An antibody Fv against a DUF4440 domain-containing protein

The binder covers a stretch of β-strand and the neighbouring loops on a DUF4440 domain-containing protein from Trichococcus ilyis. This surface mixes arginines with aromatic side chains and exposed backbone. All structures and binding effects described here come from computation, not experiment.

Target sequence: MILQVYRKYHEYMVEKNTLALSVLLDDAFELVHMTGYAQTKNEWLDQIDAEAMRYYSSAEKDVTVSGRNDTATITGRNLVDARINGYRNTWRLQLEMEFLKRNGIWTIIYATASAY

Starting Fv: VH: EVQLQQSGPELVQPGASVKISCKTSGYDFTKLDIHWVKQSHGKSLEWIGGIDPESGKASYKQSFKDKATLTVDKSSSTAYMELNSLTSEDSAVYYCATNNFDYWGQGTLVTVSA VL: DILLTQSPAILSVSPGERVSFSCRASQSVLLILHWFQQRINGSPRLLIEYASVLQSGIPSRFSGSGSGTDFTLTINSVESEDIADYYCQQLFDFPPTFGSGTKLEIK

Computed backbone of the complex, before any changes:
């Protein structure tokens, strides 16, 4: 279940489908970038819309799922082809995502990015 | 197989301009950025700039902003770098490379005669 | 710009010796530090990406380690074909930058 949400996160991010992506994300969602900067949900979605962060593909390499009842964590490793700050590169991206289930629906409440 | 073939050596006078070509093959030209790198004699490698071949939009290291101009020709899958107002400090080998720096051209020697 | 300082400038070793190359960054680049080999009259060749990931076709005697600001390239048993200049590169922050280089010589 949450593995599908993780995969849709990457799919919508690549498609620039920020409306669908917004449904996966809690209203208080934050993405902590590799630099340590905590970016709010709306900031991140706006940067995708503006192509300040443009994602071309994301290839899944390793995913670990853990959790109980209504909380879960995914640690996922992907190769992400993205243009950031004016140049395009293949990034070895590790995401640690935290999930919360409410009313039968899983949402992403927090994500931390690092390199692997 | 991805290949980047650069134009041949240039011997030029101070104040002149030179245009170096980087012809690509073995992949979809629009899917990888092209970077340009300078290597002066006995010195390290220095990033000049990069260009998105799909949009034609370029980014430059600040020190090269007024020195180099990057362009592409999609129809020939070729990237170009023009260096203007050449001085002896511009004498170097210039490389093109793909956006992950995993494929490089053979280098183009530019010699600015005194 | 992130400065990468390589030391020493020249390494002179005998065939079969283990050799290590140092690269230090002026600020953390996490794991986004790559190593290149450049033989005389040749183009740079990517050896290692992300500090430790060996590129396809590169001999297993090459390895890399480190994170943050301190990185090491190691050749376990140097061969004559390893005579080259070695460069580190960071792609963590714009603009991309390269290290000062280390020349490997065989005695």
């Amino acid at each position: 279940m949450i593995l599908q949400v993780y995969r849709k996160y990457h799919e919508y991010m690549v498609e620039k489908n920020t409306l669908a992506l917004s449904v996966l994300l809690d209203d208080a969602f934050e993405l902590v970038h590799m630099t340590g900067y905590a970016q709010t949900k709306n900031e991140w979605l706006d940067q995708i819309d503006a192509e300040a962060m443009r994602y071309y593909s994301s290839a899944e390499k390793d995913v670990t799922v853990s959790g109980r009842n209504d909380t879960a964590t995914i640690t996922g490793r992907n190769l992400v082809d993205a243009r950031i700050n004016g140049y395009r590169n293949t990034w070895r991206l590790q995401l640690e995502m935290e999930f919360l289930k409410r009313n039968g629906i899983w949402t992403i409440i927090y994500a931390t990015a690092s390199a692997y | 197989e991805v290949q980047l073939q650069q134009s041949g050596p240039e011997l030029v006078q101070p104040g002149a301009s030179v245009k170096i070509s980087c012809k690509t093959s073995g992949y979809d030209f629009t899917k990888l950025d092209i970077h340009w790198v300078k290597q002066s004699h006995g010195k390290s490698l220095e990033w000049i700039g990069g260009i998105d071949p799909e949009s034609g939009k370029a980014s430059y290291k600040q020190s090269f902003k007024d020195k180099a101009t990057l362009t592409v020709d999609k129809s020939s899958s070729t990237a170009y770098m023009e260096l203007n107002s050449l001085t002896s400090e511009d004498s170097a080998v210039y490389y093109c490379a793909t956006n992950n720096f995993d494929y490089w051209g053979q280098g183009t020697l530019v010699t600015v005669s005194a | 710009d992130i400065l990468l300082t390589q030391s020493p400038a020249i390494l002179s070793v005998s065939p079969g010796e283990r050799v290590s190359f140092s690269c230090r960054a002026s600020q953390s680049v996490l794991l986004i530090l790559h190593w290149f080999q450049q033989r005389i009259n040749g183009s740079p060749r990517l050896l290692i990406e992300y500090a430790s990931v060996l590129q396809s076709g590169i001999p297993s005697r090459f390895s890399g380690s480190g994170s943050g600001t301190d990185f090491t390239l190691t050749i376990n048993s140097v061969e004559s074909e390893d005579i080259a200049d070695y460069y580190c590169q960071q792609l963590f922050d714009f603009p991309p930058t390269f290290g000062s280089g280390t020349k490997l010589e065989i005695k």

Binder residues are marked HC (heavy chain) or LC (light chain), and unmarked residues are the target's. Numbering runs sequentially along each chain rather than following an antibody scheme. Each trial is made on the best design so far and compared with it.

The first trial is LC F92L/F94L, in CDR-L3, where LC Phe92 rests against target Thr35 and LC Phe94 against Tyr87. In short, binding is predicted to improve, and the pair is kept. LC Leu94 still packs on Tyr87, while LC Leu92 only grazes Met34, Tyr87 and Trp91. Nearby, LC Ile32 trades Ala115 for Met34, and LC Val53 meets Arg92. Smaller hydrophobic side chains may let the light chain settle more comfortably, though this trial cannot divide the credit.

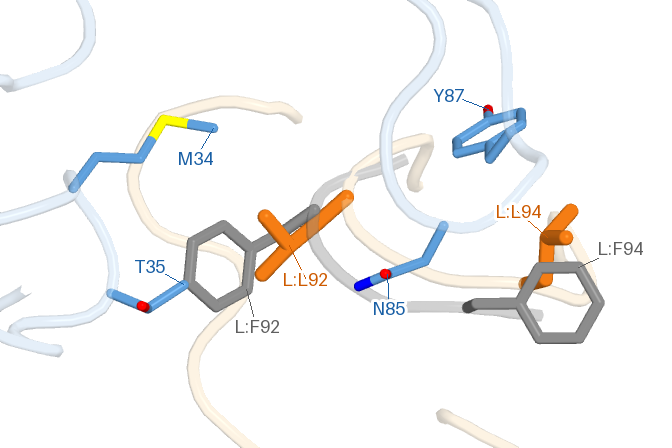
LC F92L/F94L beside target Met34, Thr35 and Tyr87, with old side chains in gray, new ones in orange and target residues in blue. Throughout, dashed lines are the polar contacts of just the one model drawn; the text goes by what most predictions agree on, which may be fewer bonds.

Next comes LC I32V/D93M. LC Ile32, in CDR-L1, packs on target Met34 and Trp91, while LC Asp93, in CDR-L3, has no steady partner. With these mutations, the computed affinity rises, and both carry forward. LC Val32 and LC Met93 make only light contact, with Met34 and Tyr87 respectively. LC Tyr50 gains a hydrogen bond to the Thr90 backbone, and HC Asn99 loses its bond to the Arg88 backbone. Removing an unpaired charge near an aromatic ring may help, but the contacts offer no clear explanation.

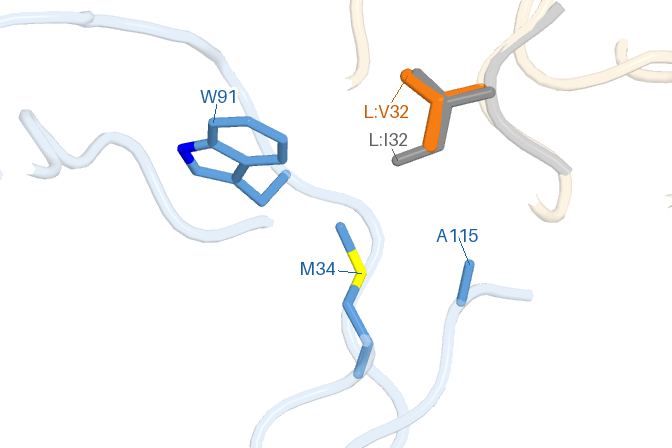
LC I32V with target Met34, Trp91 and Ala115.

HC N100V/LC L91M alters both CDR3 loops. HC Asn100 hydrogen-bonds to target Thr90, including its backbone, and LC Leu91 packs on Tyr87 and bonds to it through its own backbone. Carrying this pair, the binder is predicted to bind about as well as the best design so far, which stays in place. HC Val100 has no polar side chain and merely brushes Asn89 and Thr90, while the LC Met91 backbone bonds to Tyr87 and Asn89. A loss at one site may offset a gain at the other.

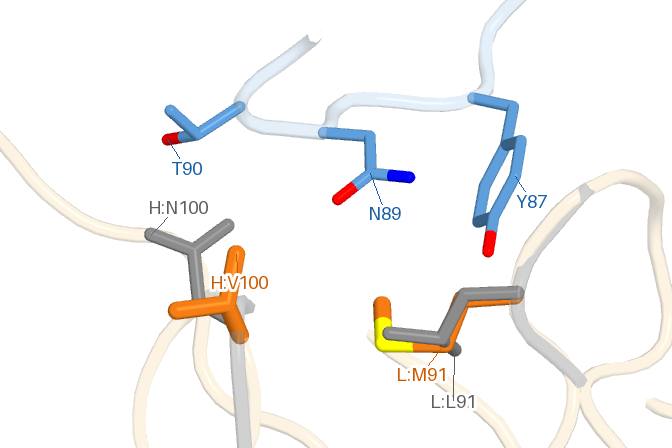
HC N100V/LC L91M with target Tyr87, Asn89 and Thr90.

HC D52M replaces a CDR-H2 aspartate that lies against target Arg83 and forms a salt bridge with it. The modelled interaction is far weaker than that of the best design so far, and the mutation is dropped. HC Met52 still packs on Arg83 but cannot pair with its charge. The cost may come from the lost bridge, from fitting a longer side chain beside the arginine, or from both.

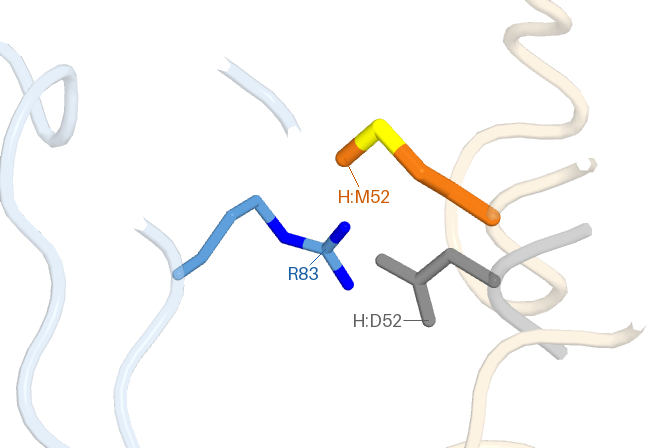
HC D52M with target Arg83.

LC V53W/L91Y introduces aromatic rings where LC Val53, in CDR-L2, skims target Arg92 and LC Leu91 holds Tyr87. The short version is likely worse binding, so neither is kept. LC Trp53 packs on Arg92 and Tyr116 and bonds to the Tyr116 backbone, and LC Glu49 gains a salt bridge with Arg92. LC Tyr91, however, packs on Asn89 and loses the backbone bond to Tyr87. That loss may outweigh the added contacts, although either mutation could be responsible.

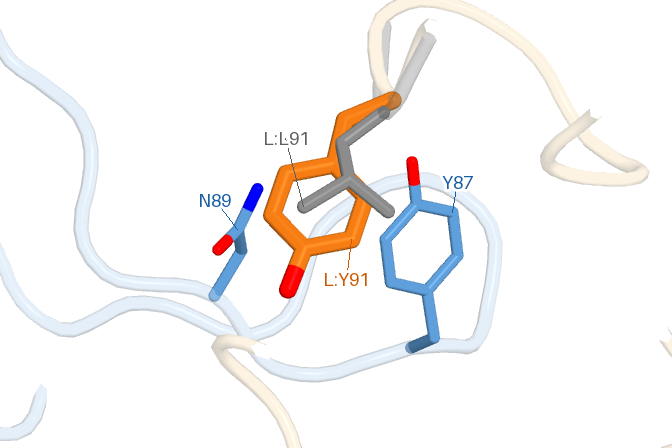
LC L91Y with target Tyr87 and Asn89.

LC M93D restores the starting aspartate in place of a methionine that lightly touches target Tyr87. With it, the predicted affinity falls, and the methionine stays. LC Asp93 again finds no stable contact. A carboxylate near an interface can give up water without gaining a partner, which may explain the preference in this background and suggests that LC D93M contributed to the earlier gain.

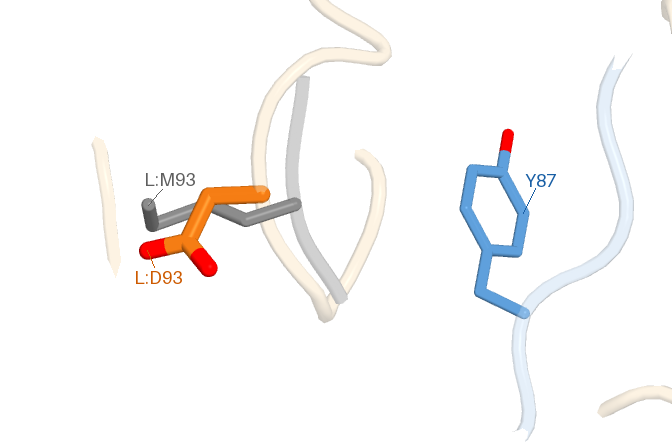
LC M93D with target Tyr87.

HC D33E/LC L30I makes conservative swaps in the CDR1 loops. HC Asp33 forms a salt bridge with target Arg83 and packs on Arg88, while LC Leu30 sits on Met34. The variant is expected to bind worse than the best design so far and is set aside. Both new residues keep those contacts. Elsewhere, HC Asn99 gains hydrogen bonds with Tyr87 and Arg88 and LC Pro96 packs on Tyr87, but LC Leu91 loses its backbone bond to Tyr87. Small changes in length or branching may shift how the loops sit.

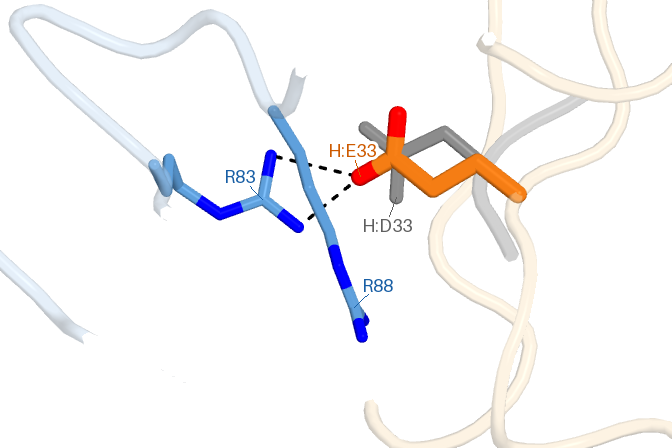
HC D33E with target Arg83 and Arg88.

LC L91G removes the leucine side chain that packs on target Tyr87, at a position whose backbone also bonds to that residue. The computed interaction is stronger than that of the best design so far, and the glycine is adopted. The LC Gly91 backbone now bonds to Asn89 as well as Tyr87. Glycine's small size and flexibility probably let CDR-L3 lie well against the strand. LC Met91 made the same bonds without a net gain, though it came with another mutation.

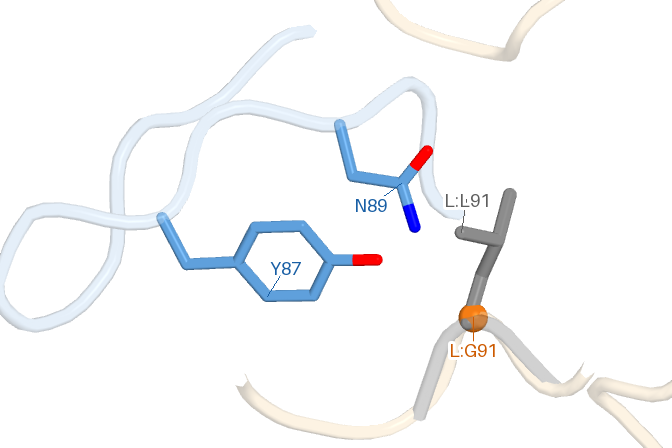
LC L91G with target Tyr87 and Asn89.

HC L32Y/LC P96M changes residues with only marginal contacts: HC Leu32, in CDR-H1, with target Arg88, and LC Pro96, in CDR-L3, with Tyr87. The prediction is essentially no change in binding, and the pair is not taken up. HC Tyr32 finds no lasting partner. LC Met96 packs on Tyr87, but LC Gly91 loses its bond to Asn89, so extra packing may be bought at the expense of backbone pairing.

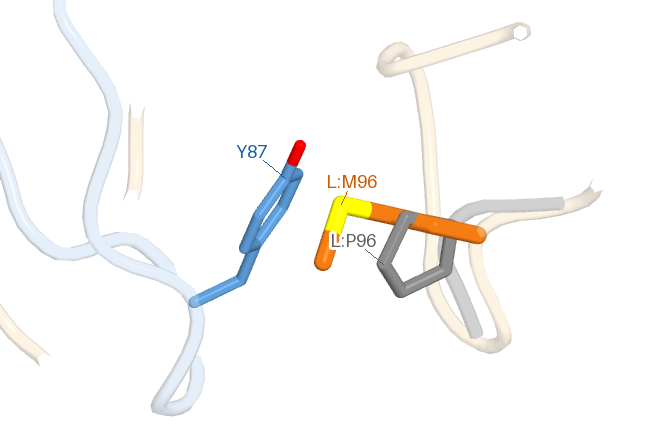
LC P96M with target Tyr87.

HC N100Y/LC L30P replaces the asparagine bonded to target Thr90 and the leucine resting on Met34. With these, the modelled affinity drops, and both are discarded. HC Tyr100 packs on Asn89 and Thr90 without hydrogen bonding, and LC Pro30 scarcely reaches Met34. LC Leu94 picks up Gly86, but HC Asp33 no longer packs on Arg88 and LC Gly91 loses its bond to Tyr87. The bulky ring or the rigid proline may disturb the fit along the strand.

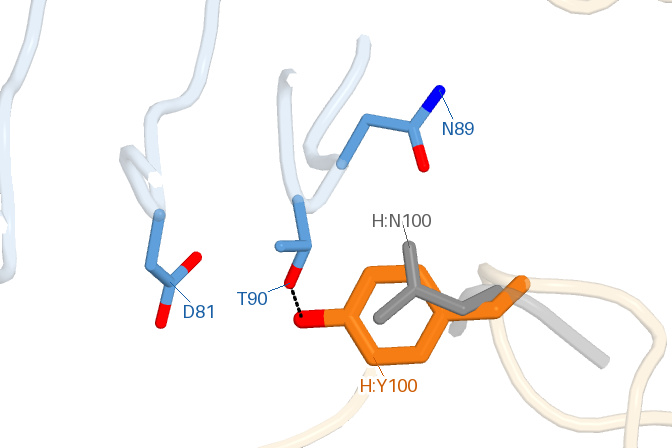
HC N100Y with target Asp81, Asn89 and Thr90.

HC N99I/LC G91V puts β-branched side chains into both CDR3 loops. HC Asn99 lies loosely by target Arg88 and Asn89, and LC Gly91 bonds through its backbone to Tyr87 and Asn89. Carrying the pair, the binder is predicted to bind far worse, and the best design so far stands. HC Ile99 packs on Arg88 and Asn89, and LC Val91 on Tyr87. HC Asp33 gains a salt bridge with Arg88, HC His35 meets Tyr87 and LC Leu92 meets Met34. Yet the backbone bonds at LC 91 vanish, plausibly because branching obstructs close approach. The isoleucine may share the blame.

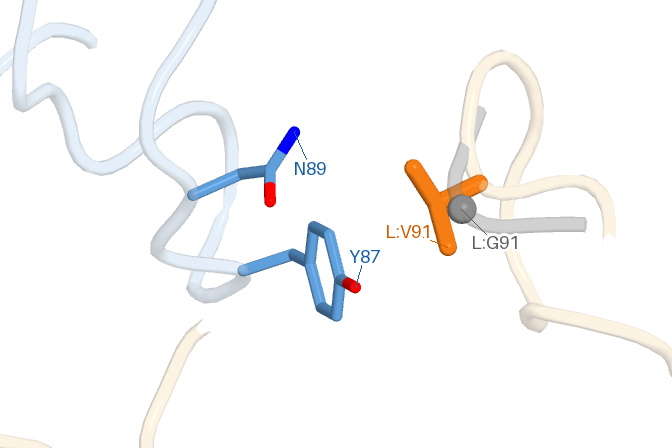
LC G91V with target Tyr87 and Asn89.

HC D52A/LC L94E changes the aspartate paired with target Arg83 and the leucine lying on Tyr87. The predicted interaction roughly matches that of the best design so far, which is retained. HC Ala52 hardly contacts Arg83, while LC Glu94 still packs on Tyr87. HC Asp33 adds a salt bridge with Arg88, and LC Val53 packs on Arg92. The bridge at HC 52 therefore looks dispensable in this combination. Alanine may fit where methionine does not, or the new bridge and added acid may compensate.

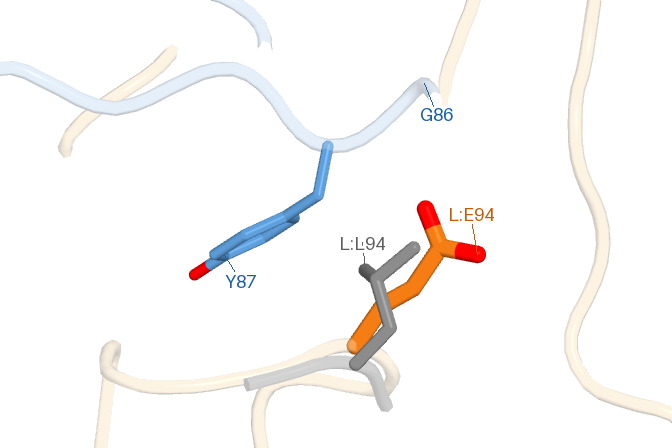
LC L94E with target Gly86 and Tyr87.

LC L94F returns the starting phenylalanine to the position where leucine packs on target Tyr87. In brief, binding is predicted to worsen, so leucine remains. LC Phe94 also packs on Tyr87, as does LC Pro96 now, and HC Asn99 packs on Arg88. However, LC Gly91 loses its bond to Tyr87. The larger ring may pull the loop out of line, which would fit the tolerance of the slimmer glutamate here.

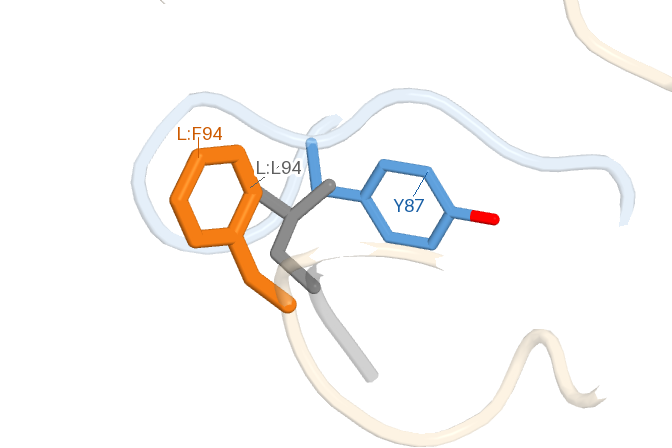
LC L94F with target Tyr87.

HC K31D/LC M93D introduces acids where HC Lys31, in CDR-H1, bonds through its backbone to target Arg88 and LC Met93 grazes Tyr87. The computed affinity stays about where it was, and neither is carried forward. HC Asp31 keeps the backbone bond, and LC Asp93 lightly touches Tyr87. Since LC M93D alone is unfavorable in the predictions, swapping a positive charge for a negative one near the target's arginines may offset it, although no new salt bridge appears.

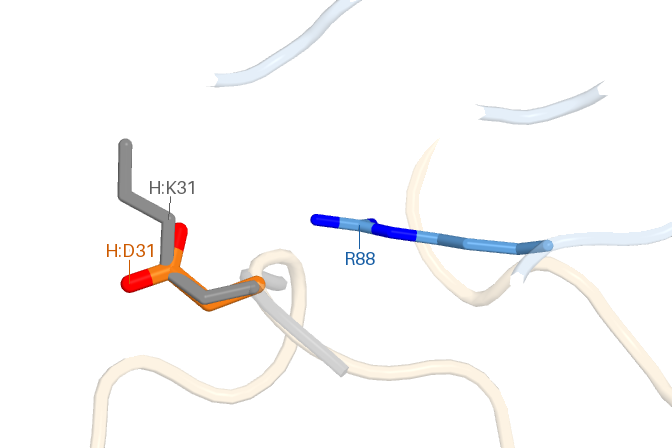
HC K31D with target Arg88.

HC D52K reverses the charge of the aspartate that packs and pairs with target Arg83. The variant is expected to bind far worse than the best design so far and is dropped. It yields no reliable model of the complex, so its contacts are unknown. Lysine would probably repel Arg83, and like methionine it is much longer than aspartate or alanine.

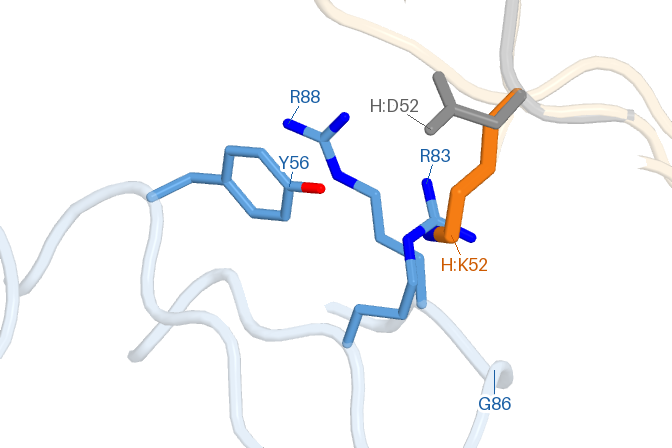
HC D52K laid onto the earlier design's pose, with target Tyr56, Arg83 and Arg88.

HC D33L/LC G91E replaces the aspartate engaging target Arg83 and Arg88 and the glycine bonded to Tyr87 and Asn89. The modelled interaction is far weaker, and the pair is not kept. The binder adopts a different pose, with HC Leu33 on Leu79 and Arg92, and LC Glu91 forming a backbone bond with Asn89 and a salt bridge with Arg92. Losing an anchoring charge while filling the glycine's space probably undermines the original arrangement, but their separate effects are unknown.

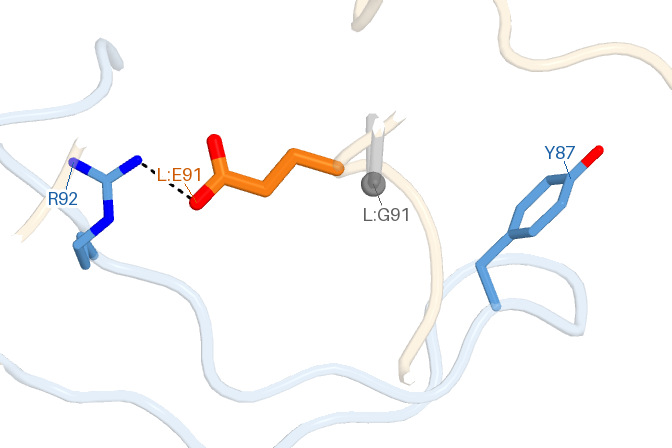
LC G91E with target Tyr87 and Arg92.

The best design overall carries LC I32V/L91G/F92L/D93M/F94L with an unchanged heavy chain. It is predicted to bind far better than the start, with a confidently modelled interface.

Final Fv: VH: EVQLQQSGPELVQPGASVKISCKTSGYDFTKLDIHWVKQSHGKSLEWIGGIDPESGKASYKQSFKDKATLTVDKSSSTAYMELNSLTSEDSAVYYCATNNFDYWGQGTLVTVSA VL: DILLTQSPAILSVSPGERVSFSCRASQSVLLVLHWFQQRINGSPRLLIEYASVLQSGIPSRFSGSGSGTDFTLTINSVESEDIADYYCQQGLMLPPTFGSGTKLEIK

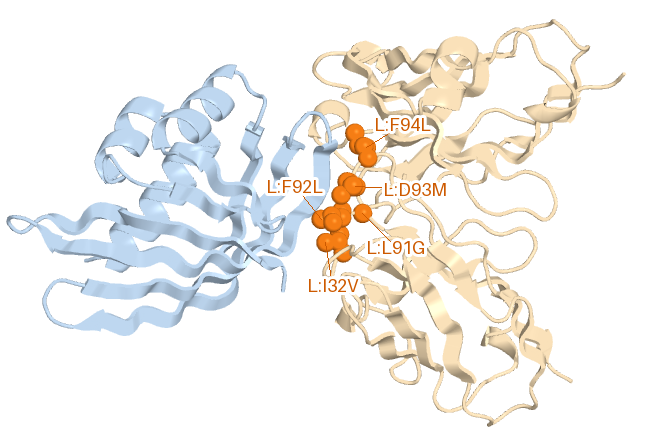
The whole final complex, with the target in pale blue, the binder in pale orange and side chains that differ from the start as orange spheres.

Against this target, the predictions favor close hydrogen bonding along the strand from Tyr87 to Arg92. Glycine at LC 91 is the best-supported choice, bonding to Tyr87 and Asn89. The HC Lys31 backbone holds Arg88, HC Asn100 holds Thr90, and LC Tyr50 bonds to the backbone of Thr90 and Arg92. Short acids at HC 33 and HC 52 suit Arg83, though alanine at HC 52 is tolerated alongside LC Glu94.

Around this core, the predictions favor moderate hydrophobic side chains: LC Leu94 on Tyr87, LC Leu30 on Met34, LC Leu31 on Ala115 and Tyr116, and methionine over aspartate at LC 93. They argue against long or positive side chains at HC 52 and phenylalanine at LC 94. Paired mutations also caution against replacing HC Asp33 or placing branched, aromatic or charged residues at LC 91. Added packing repeatedly fails to improve predicted binding when it comes at the cost of the backbone bonds at LC 91.